The starting design is a 69-residue minibinder that lays a short strand alongside a strand of its target, a GH25 family lysozyme from Lactobacillus paragasseri, and rests a helix and the following loop on the target's surface. All structures and outcomes here are computed, and none has been checked by experiment.

Target sequence: MRSTNKRFISALACASAMTALAIADPMGITKTHQVVQAATDNVPARSAGVDVSSWQGTNLTQQAKSGAKFAVVKVSESTNYQNPHAQGQINNAEQNNMMPMGYHYAHFGADSNRAVQEGNYAVNSAQQAGLPQGSYLAADWEQDAHNNTNGGREASANAITSFMDTVHNGGYNPMLYSSEWLLRAKVDTNKVTQKYPNSLWVASYKTMGRQDQPDYNYFPSMNNVAIWQYTQNWRGQN

Starting binder: MFLFINGSNNGDDRDEDLTDEDRLRRFVQRIVPYVLGLDPDDEDEFDRYVDDLLDDDDFDLEDFIYGRR

Here is the predicted structure of the unmutated complex.
Amino acid sequence: MRSTNKRFISALACASAMTALAIADPMGITKTHQVVQAATDNVPARSAGVDVSSWQGTNLTQQAKSGAKFAVVKVSESTNYQNPHAQGQINNAEQNNMMPMGYHYAHFGADSNRAVQEGNYAVNSAQQAGLPQGSYLAADWEQDAHNNTNGGREASANAITSFMDTVHNGGYNPMLYSSEWLLRAKVDTNKVTQKYPNSLWVASYKTMGRQDQPDYNYFPSMNNVAIWQYTQNWRGQN
Amino acid sequence: MFLFINGSNNGDDRDEDLTDEDRLRRFVQRIVPYVLGLDPDDEDEFDRYVDDLLDDDDFDLEDFIYGRR
């Protein structure tokens, strides 16, 4: 992955995300430590990728032709939903030389016991979909009727960490996806990243309209950002 | 490693369950706060911003989210 603090130097060597940041070239993906090594071996820093769910089909050839080097596939939600296209999307990503990753849509809010249940479900769903062991598997933690983001900064961080611990113990590399605002206002994010450095996948957009290139002046003002979602309107493929 | 992702506006394939308020709030939370003139540490300011947009009779959610004004 790519992308600001003013040190957009990312490493192609995958010894650790800290090392990767130290040697990164200006433009030229995100690492907590050696656990993320497989992800960077095939995906240079600052590579573009996409995310997909059952809303998309299983054929990712168009995304690969558009330059995507990785695909983050929804595997599960809550404790009772699996993306029926996940296996096909993971297989198709691999066939198109894109690194597969997974995400789980969270309903656990600030409830650590629920977060463990959802973590186990996410691991089982990822395995059933054929997500390779050691792949990244993110919690998608966002505000809606089913995910309570108002349960307190520390309690929310504890629940998120409980999910991430469960993912780690299940043989995947955990990540946390959310918006920059939620991560600043609703989560003790430092507590999360103290345990899982360089695990953040952050949504932070410069503009409400089309954006085909990242503008590093608008990089999230946060540490530990491994993946930057800088737009939802890229090259007309929203 | 540092990667970029195109969020294809697909945080949840059960989007039929999201209200217009949920869609708006999620989108506003994703915009760099100072682009909107908001204090990132003031959650009340974000809630008021969303509420003001929803109360505006001329507000068009699709135009706002997809940049068609």

The binder's strand, Leu3 to Ile5, pairs with the backbone of target Ala226 and Trp228. From the helix, Arg26 and Arg30 form salt bridges with target Glu142, and the next stretch passes over target Tyr205 and Trp181. Mutations are always in the binder, and each design is compared with the baseline, the best design so far.

Problem: Tell me what N6T, V32N and Y34R together do to predicted affinity. Asn6 contacts target Gly49 and Trp234, Val32 lies on target Ser204 and Tyr205, and Tyr34 rests on target Tyr218.

Solution: They raise it, and this design becomes the baseline. Thr6 adds contacts with target Asp51 and Thr231. Asn32 hydrogen-bonds to target Ser204 and the Tyr218 backbone, and Arg34 to the target's Asn217 backbone. Supplying partners for these polar groups may help, though no single mutation can be credited.

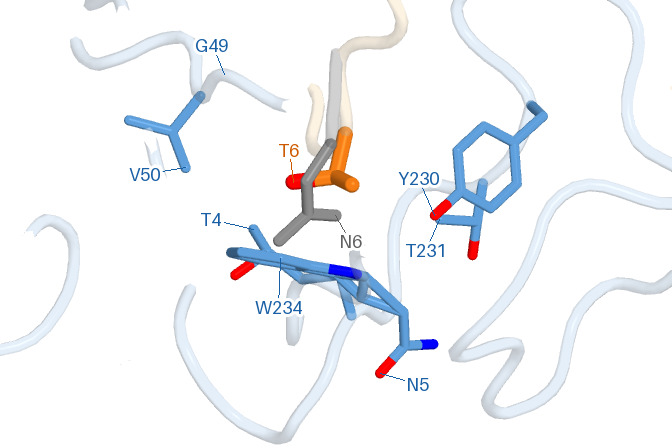
N6T near target Gly49, Thr231 and Trp234, with the old side chain gray, the new one orange and target residues blue. These views use one predicted model apiece and draw its polar contacts as dashes; the description keeps to bonds found in a majority of the models.

Problem: Would S8E, D13A and R30Y damage the interface? Ser8 grazes target Asp51, Asp13 rests on target Tyr81, and Arg30 pairs with target Glu142 while lying against Ala203 and Tyr205.

Solution: No, predicted binding holds, and the baseline stays. In a shifted pose, Glu8 meets target Trp55 and Ala13 has no lasting contact. Tyr30 keeps the packing and hydrogen-bonds to target Glu142, which may substitute for the salt bridge.

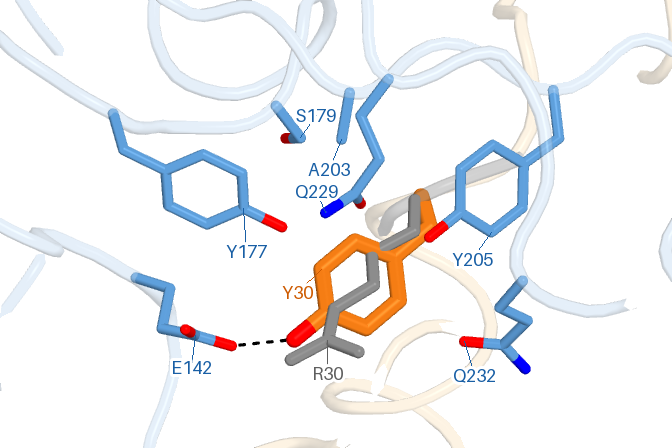
R30Y near target Glu142, Ala203 and Tyr205.

Problem: Is the M1Y, N32V variant predicted to strengthen or weaken binding? Met1 brushes target Val225 and Ala226, and Asn32 hydrogen-bonds to target Ser204 and the Tyr218 backbone.

Solution: It is predicted to weaken it, so neither mutation is kept. Tyr1 gains contacts with target Arg46, Tyr216 and Phe219. Val32 still packs but cannot make side-chain hydrogen bonds, a plausible cause of the decline.

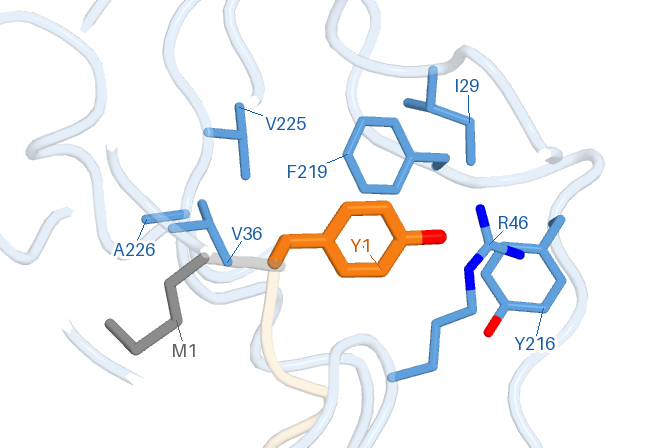
M1Y near target Arg46, Tyr216 and Phe219.

Problem: What do Q29D and E43P do to modelled affinity? Gln29 hydrogen-bonds to target Gln143 and Ser179 beside Trp181 and Leu182, and Glu43 leans on target Lys186.

Solution: They raise it, and both join the baseline. The shorter Asp29 keeps the hydrogen bonds and also packs against target Ser179. Pro43 makes little contact, but nearby Pro40 now reaches target Ala185. A snugger fit at 29 or a stiffer loop could be responsible.

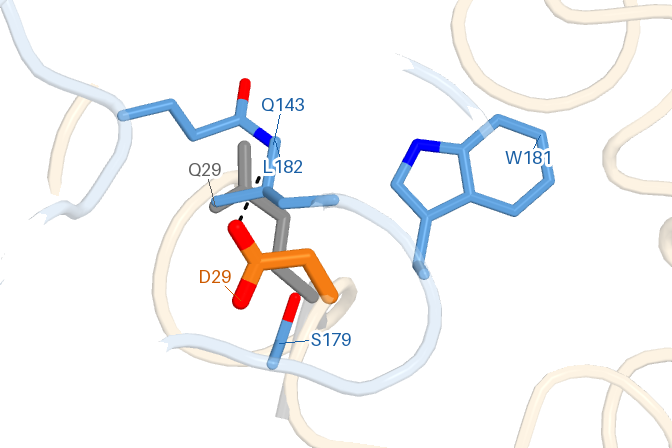
Q29D among target Gln143, Ser179, Trp181 and Leu182.

Problem: Can you tell me whether V28M and F46M harm the interface? Val28 has no persistent target contact, while Phe46 lies against target Gln143 and Trp181.

Solution: No, they are predicted to benefit binding, and both are carried forward. Met28 reaches target Met208, and Met46 stays on target Trp181. The longer side chain at 28 may extend the hydrophobic contact, although the two effects cannot be separated.

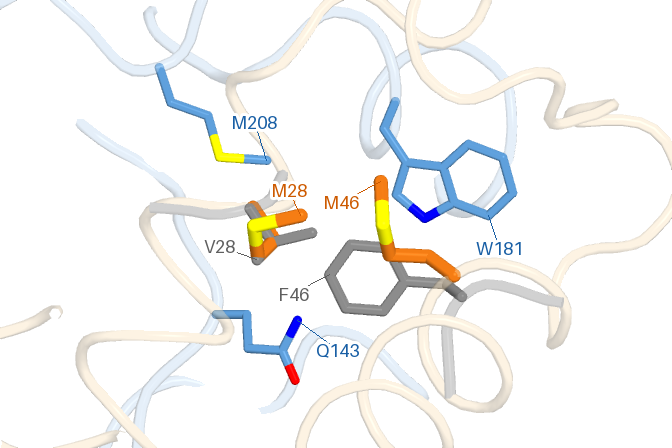
F46M and V28M with target Gln143, Trp181 and Met208.

Problem: Are F4I and P43S expected to strengthen or weaken binding? Phe4 sits among target Arg46, Pro214, Tyr216, Trp228 and Tyr230, and Pro43 touches target Ala185 and Lys186.

Solution: Neither; predicted binding stays about the same, as does the baseline. Ile4 packs on target Ala48, Pro214 and Tyr230 and retains its backbone hydrogen bonds, while Ser43 keeps the backbone bond to target Lys186. Neither ring appears essential.

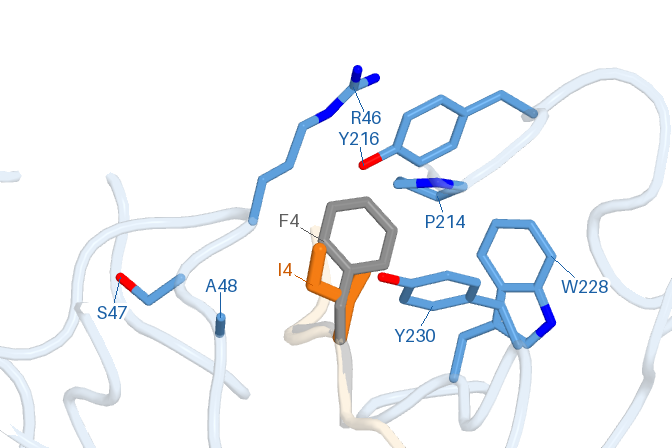
F4I near target Ala48, Pro214, Tyr216 and Tyr230.

Problem: Tell me how D22S and R30Q affect computed affinity. Asp22 only skims target Gln143 and Ala145, whereas Arg30 contacts target Glu142, Ala203, Tyr205 and Gln232.

Solution: They lower it and are dropped. Ser22 finds no regular partner. Gln30 hydrogen-bonds to target Tyr177 and Tyr205 but loses Glu142 and Ala203. Arginine and tyrosine both reach those residues, so insufficient reach may be the trouble.

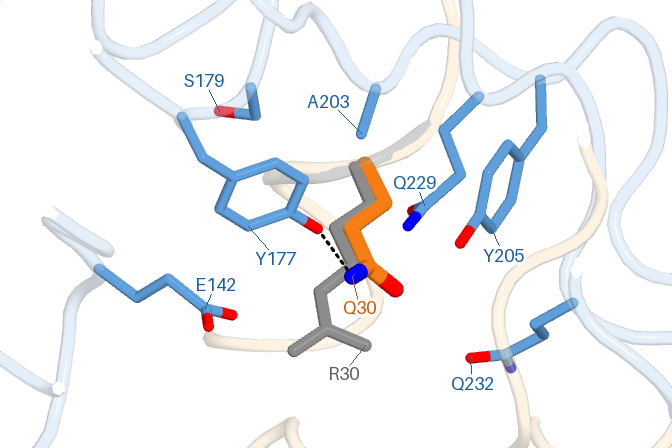
R30Q near target Glu142, Tyr177, Ala203 and Tyr205.

Problem: Would L3S and D29E damage the interface? Leu3 packs against target Val43, Ser47, Phe70 and Ile227 and pairs with the target's strand. Asp29 hydrogen-bonds to target Gln143 and Ser179.

Solution: Yes, predicted binding suffers, and the baseline stands. The pose moves, Ser3 retains only target Phe70, and Glu29 loses its bond to target Gln143. A small polar residue probably anchors the strand poorly at position 3, though Glu29 may contribute.

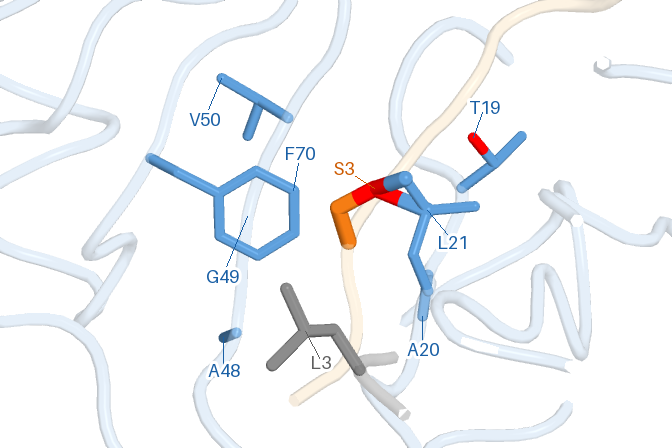
L3S near target Ala48, Gly49 and Phe70, with the old binder laid onto the new pose.

Problem: Is the I31M, D44H variant predicted to bind more strongly or more weakly? Ile31 rests on target Tyr205 and Met208, and Asp44 is in slight contact with target Lys186.

Solution: It is predicted to bind far more weakly and is discarded. No reliable pose emerges, so contacts cannot explain the result. Isoleucine's branched shape may matter, or losing Asp44 may unsettle the binder's second helix.

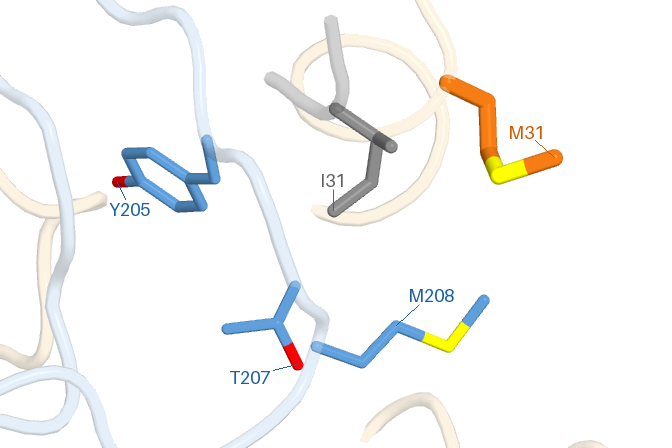
I31M near target Tyr205 and Met208, laid onto the baseline's pose.

Problem: What do I5S and P43D do to predicted affinity? Ile5 nestles among target residues including Val50, Phe70, Val72, Trp201 and Ile227, and Pro43 lies by target Ala185 and Lys186.

Solution: They leave it about level, and the baseline is retained. Ser5 gives up most of the packing but hydrogen-bonds to target Trp201 and preserves the strand pairing, which may compensate. Asp43 keeps the contacts that proline made.

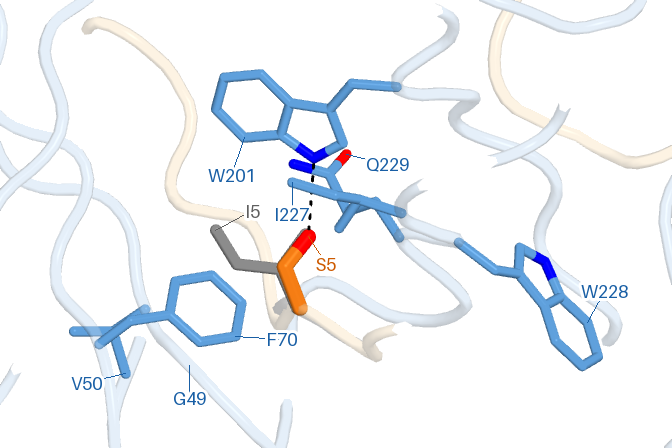
I5S near target Val50, Phe70, Trp201 and Ile227.

Problem: Would you be able to tell me whether D42Y and E45Q hurt the interface? Asp42 and Glu45 both lie at the fringe of target Trp181.

Solution: No, binding is expected to hold, with no change of baseline. Tyr42 and Gln45 stay just as peripheral, which probably explains why removing these charges matters little.

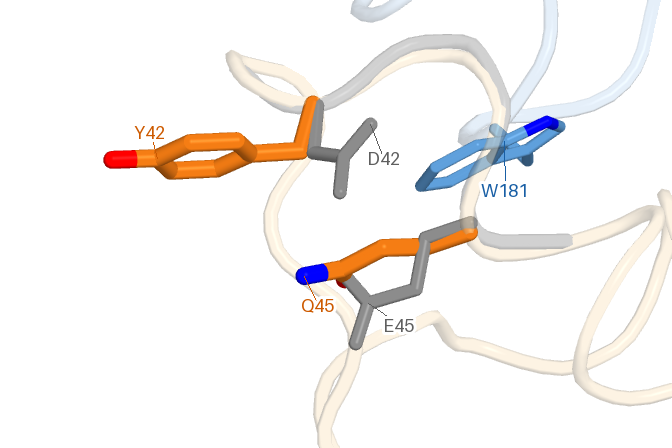
D42Y and E45Q with target Trp181.

Problem: Are G7N, D22F and R26V predicted to strengthen or weaken binding? Gly7 makes a backbone hydrogen bond with target Thr231, Asp22 skims target Gln143 and Ala145, and Arg26 hydrogen-bonds to target Tyr105 and lies against Glu142.

Solution: They are predicted to weaken it greatly and are not kept. The model settles on no dependable pose, leaving the cause open. Valine cannot reproduce arginine's reach or hydrogen bonding, and asparagine may crowd the space around Gly7.

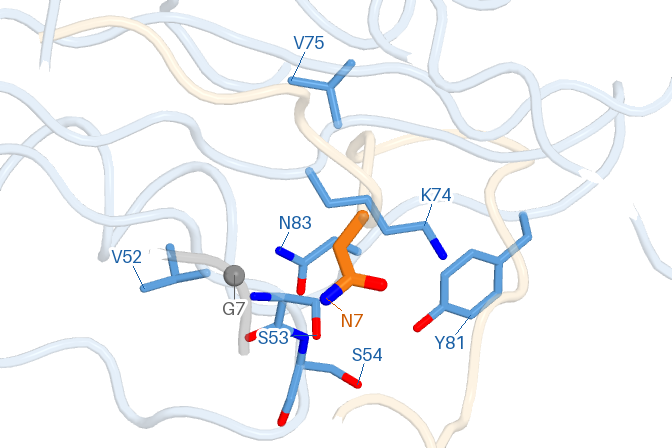
G7N near target Ser53, Ser54 and Lys74, laid onto the baseline's pose.

Problem: Tell me what F4Y and R26L do to modelled affinity. Phe4 occupies the site lined by target Pro214, Tyr216, Trp228 and Tyr230, while Arg26 engages target Tyr105 and Glu142.

Solution: They lower it sharply, so the baseline remains. The binder shifts, leaving Tyr4 with only glancing contacts and Leu26 with none that last. Both designs with a hydrophobic residue at 26 fare very badly, which implicates the loss of arginine, though the added hydroxyl at 4 may also fit poorly.

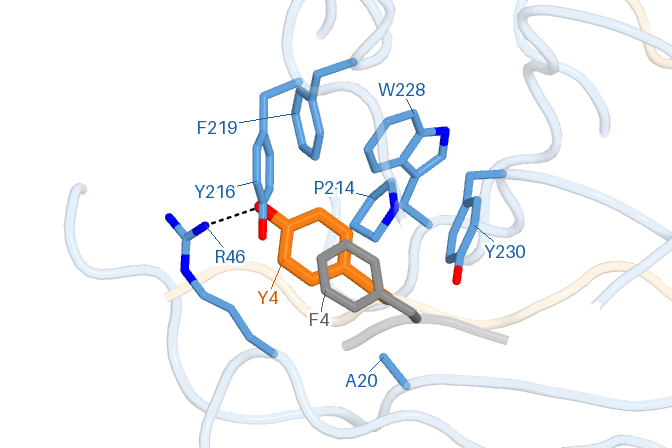
F4Y near target Pro214, Tyr216, Trp228 and Tyr230.

Problem: Would I5Y, I31A and P40G damage the interface? Ile5 is enclosed by target residues including Phe70 and Trp201, Ile31 covers target Tyr205 and Met208, and Pro40 rests on target Trp181, Arg184 and Ala185.

Solution: Yes, predicted binding suffers, and none is adopted. All three new residues make only faint contact in an altered pose, although Asp41 gains a salt bridge with target Arg184. Since serine is tolerated at 5, tyrosine may simply be too large, while the other mutations remove packing.

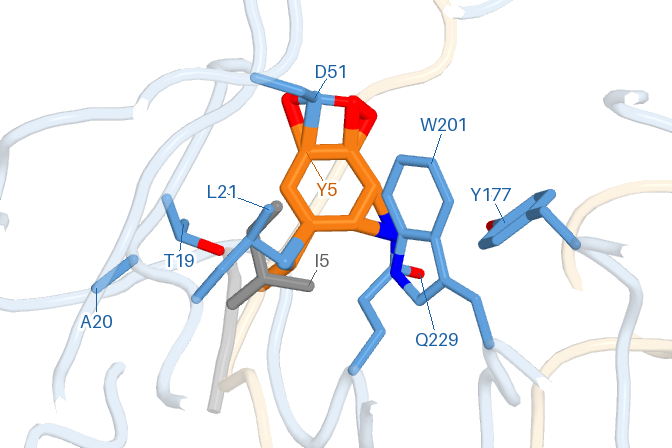
I5Y near target Asp51, Tyr177, Trp201 and Gln229.

Problem: Is the R34L, D47S variant expected to strengthen or weaken binding? Arg34 hydrogen-bonds to the backbone of target Asn217 and Phe219, and Asp47 grazes target Gln143.

Solution: It is predicted to weaken it severely and is set aside. With no trustworthy pose, there are no new contacts to inspect. Leucine's side chain cannot donate hydrogen bonds, a plausible cause, though D47S cannot be excluded.

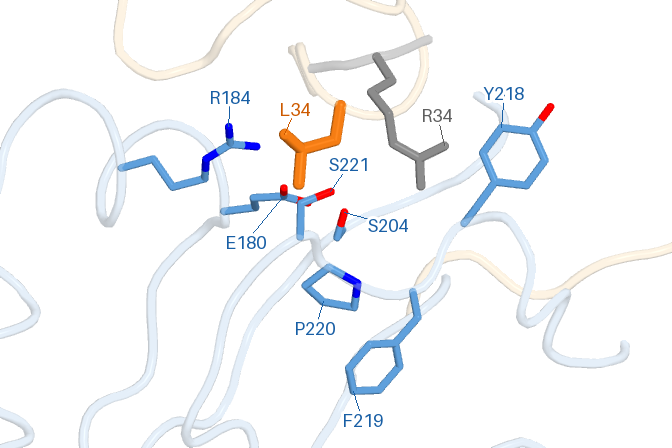
R34L near target Tyr218 and Phe219, laid onto the baseline's pose.

Problem: What do F2M and D12E do to computed affinity? Phe2 contacts target Arg46, Phe219 and Val225. Asp12 forms a salt bridge with target Lys74 and hydrogen-bonds to target Tyr103 and Trp55.

Solution: They leave it essentially unchanged, and the baseline stays. Met2 packs on target Tyr216 and Phe219, and Glu12 preserves the salt bridge and hydrogen bonds. Similar chemistry apparently serves equally well.

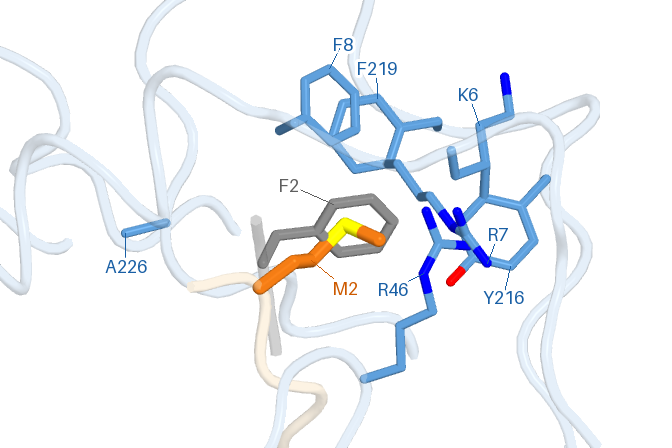
F2M near target Arg46, Tyr216 and Phe219.

The best design overall carries N6T, V28M, Q29D, V32N, Y34R, E43P and F46M. It is predicted to bind far better than the start, with a confidently modelled interface.

Final binder: MFLFITGSNNGDDRDEDLTDEDRLRRFMDRINPRVLGLDPDDPDEMDRYVDDLLDDDDFDLEDFIYGRR

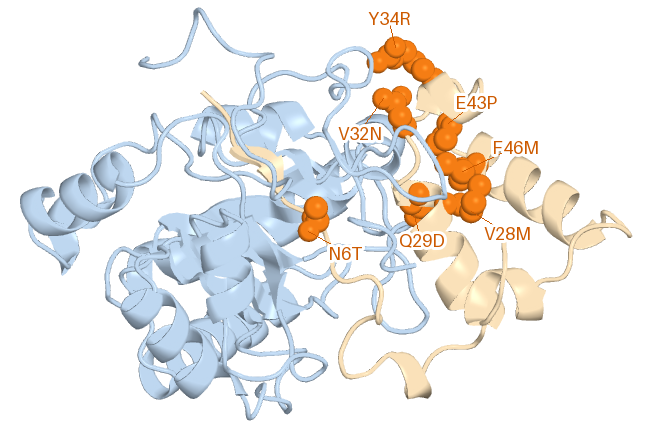
The final complex, with the target pale blue, the binder pale orange and side chains that differ from the start as orange spheres.

The predictions favor a binder strand paired with the target's, with leucine at 3, phenylalanine or isoleucine at 4, and isoleucine or the smaller serine at 5, followed by Thr6 and Gly7. Around target Tyr105 and Glu142 they favor Arg26 and a long hydrogen-bond donor at 30, arginine or tyrosine, with Asp29 bonding to target Gln143. Met28 and Ile31 cover target Met208, Pro40 and Met46 rest on target Trp181, and Asn32 and Arg34 supply hydrogen bonds to the target loop around Tyr218. Positions 42, 43 and 45 appear tolerant.

Because the mutations come in groups, the warnings are inferences too. The predictions argue against hydrophobic replacements at 26, 32 and 34, serine at 3, tyrosine at 4 or 5, glutamine at 30, and giving up isoleucine at 31.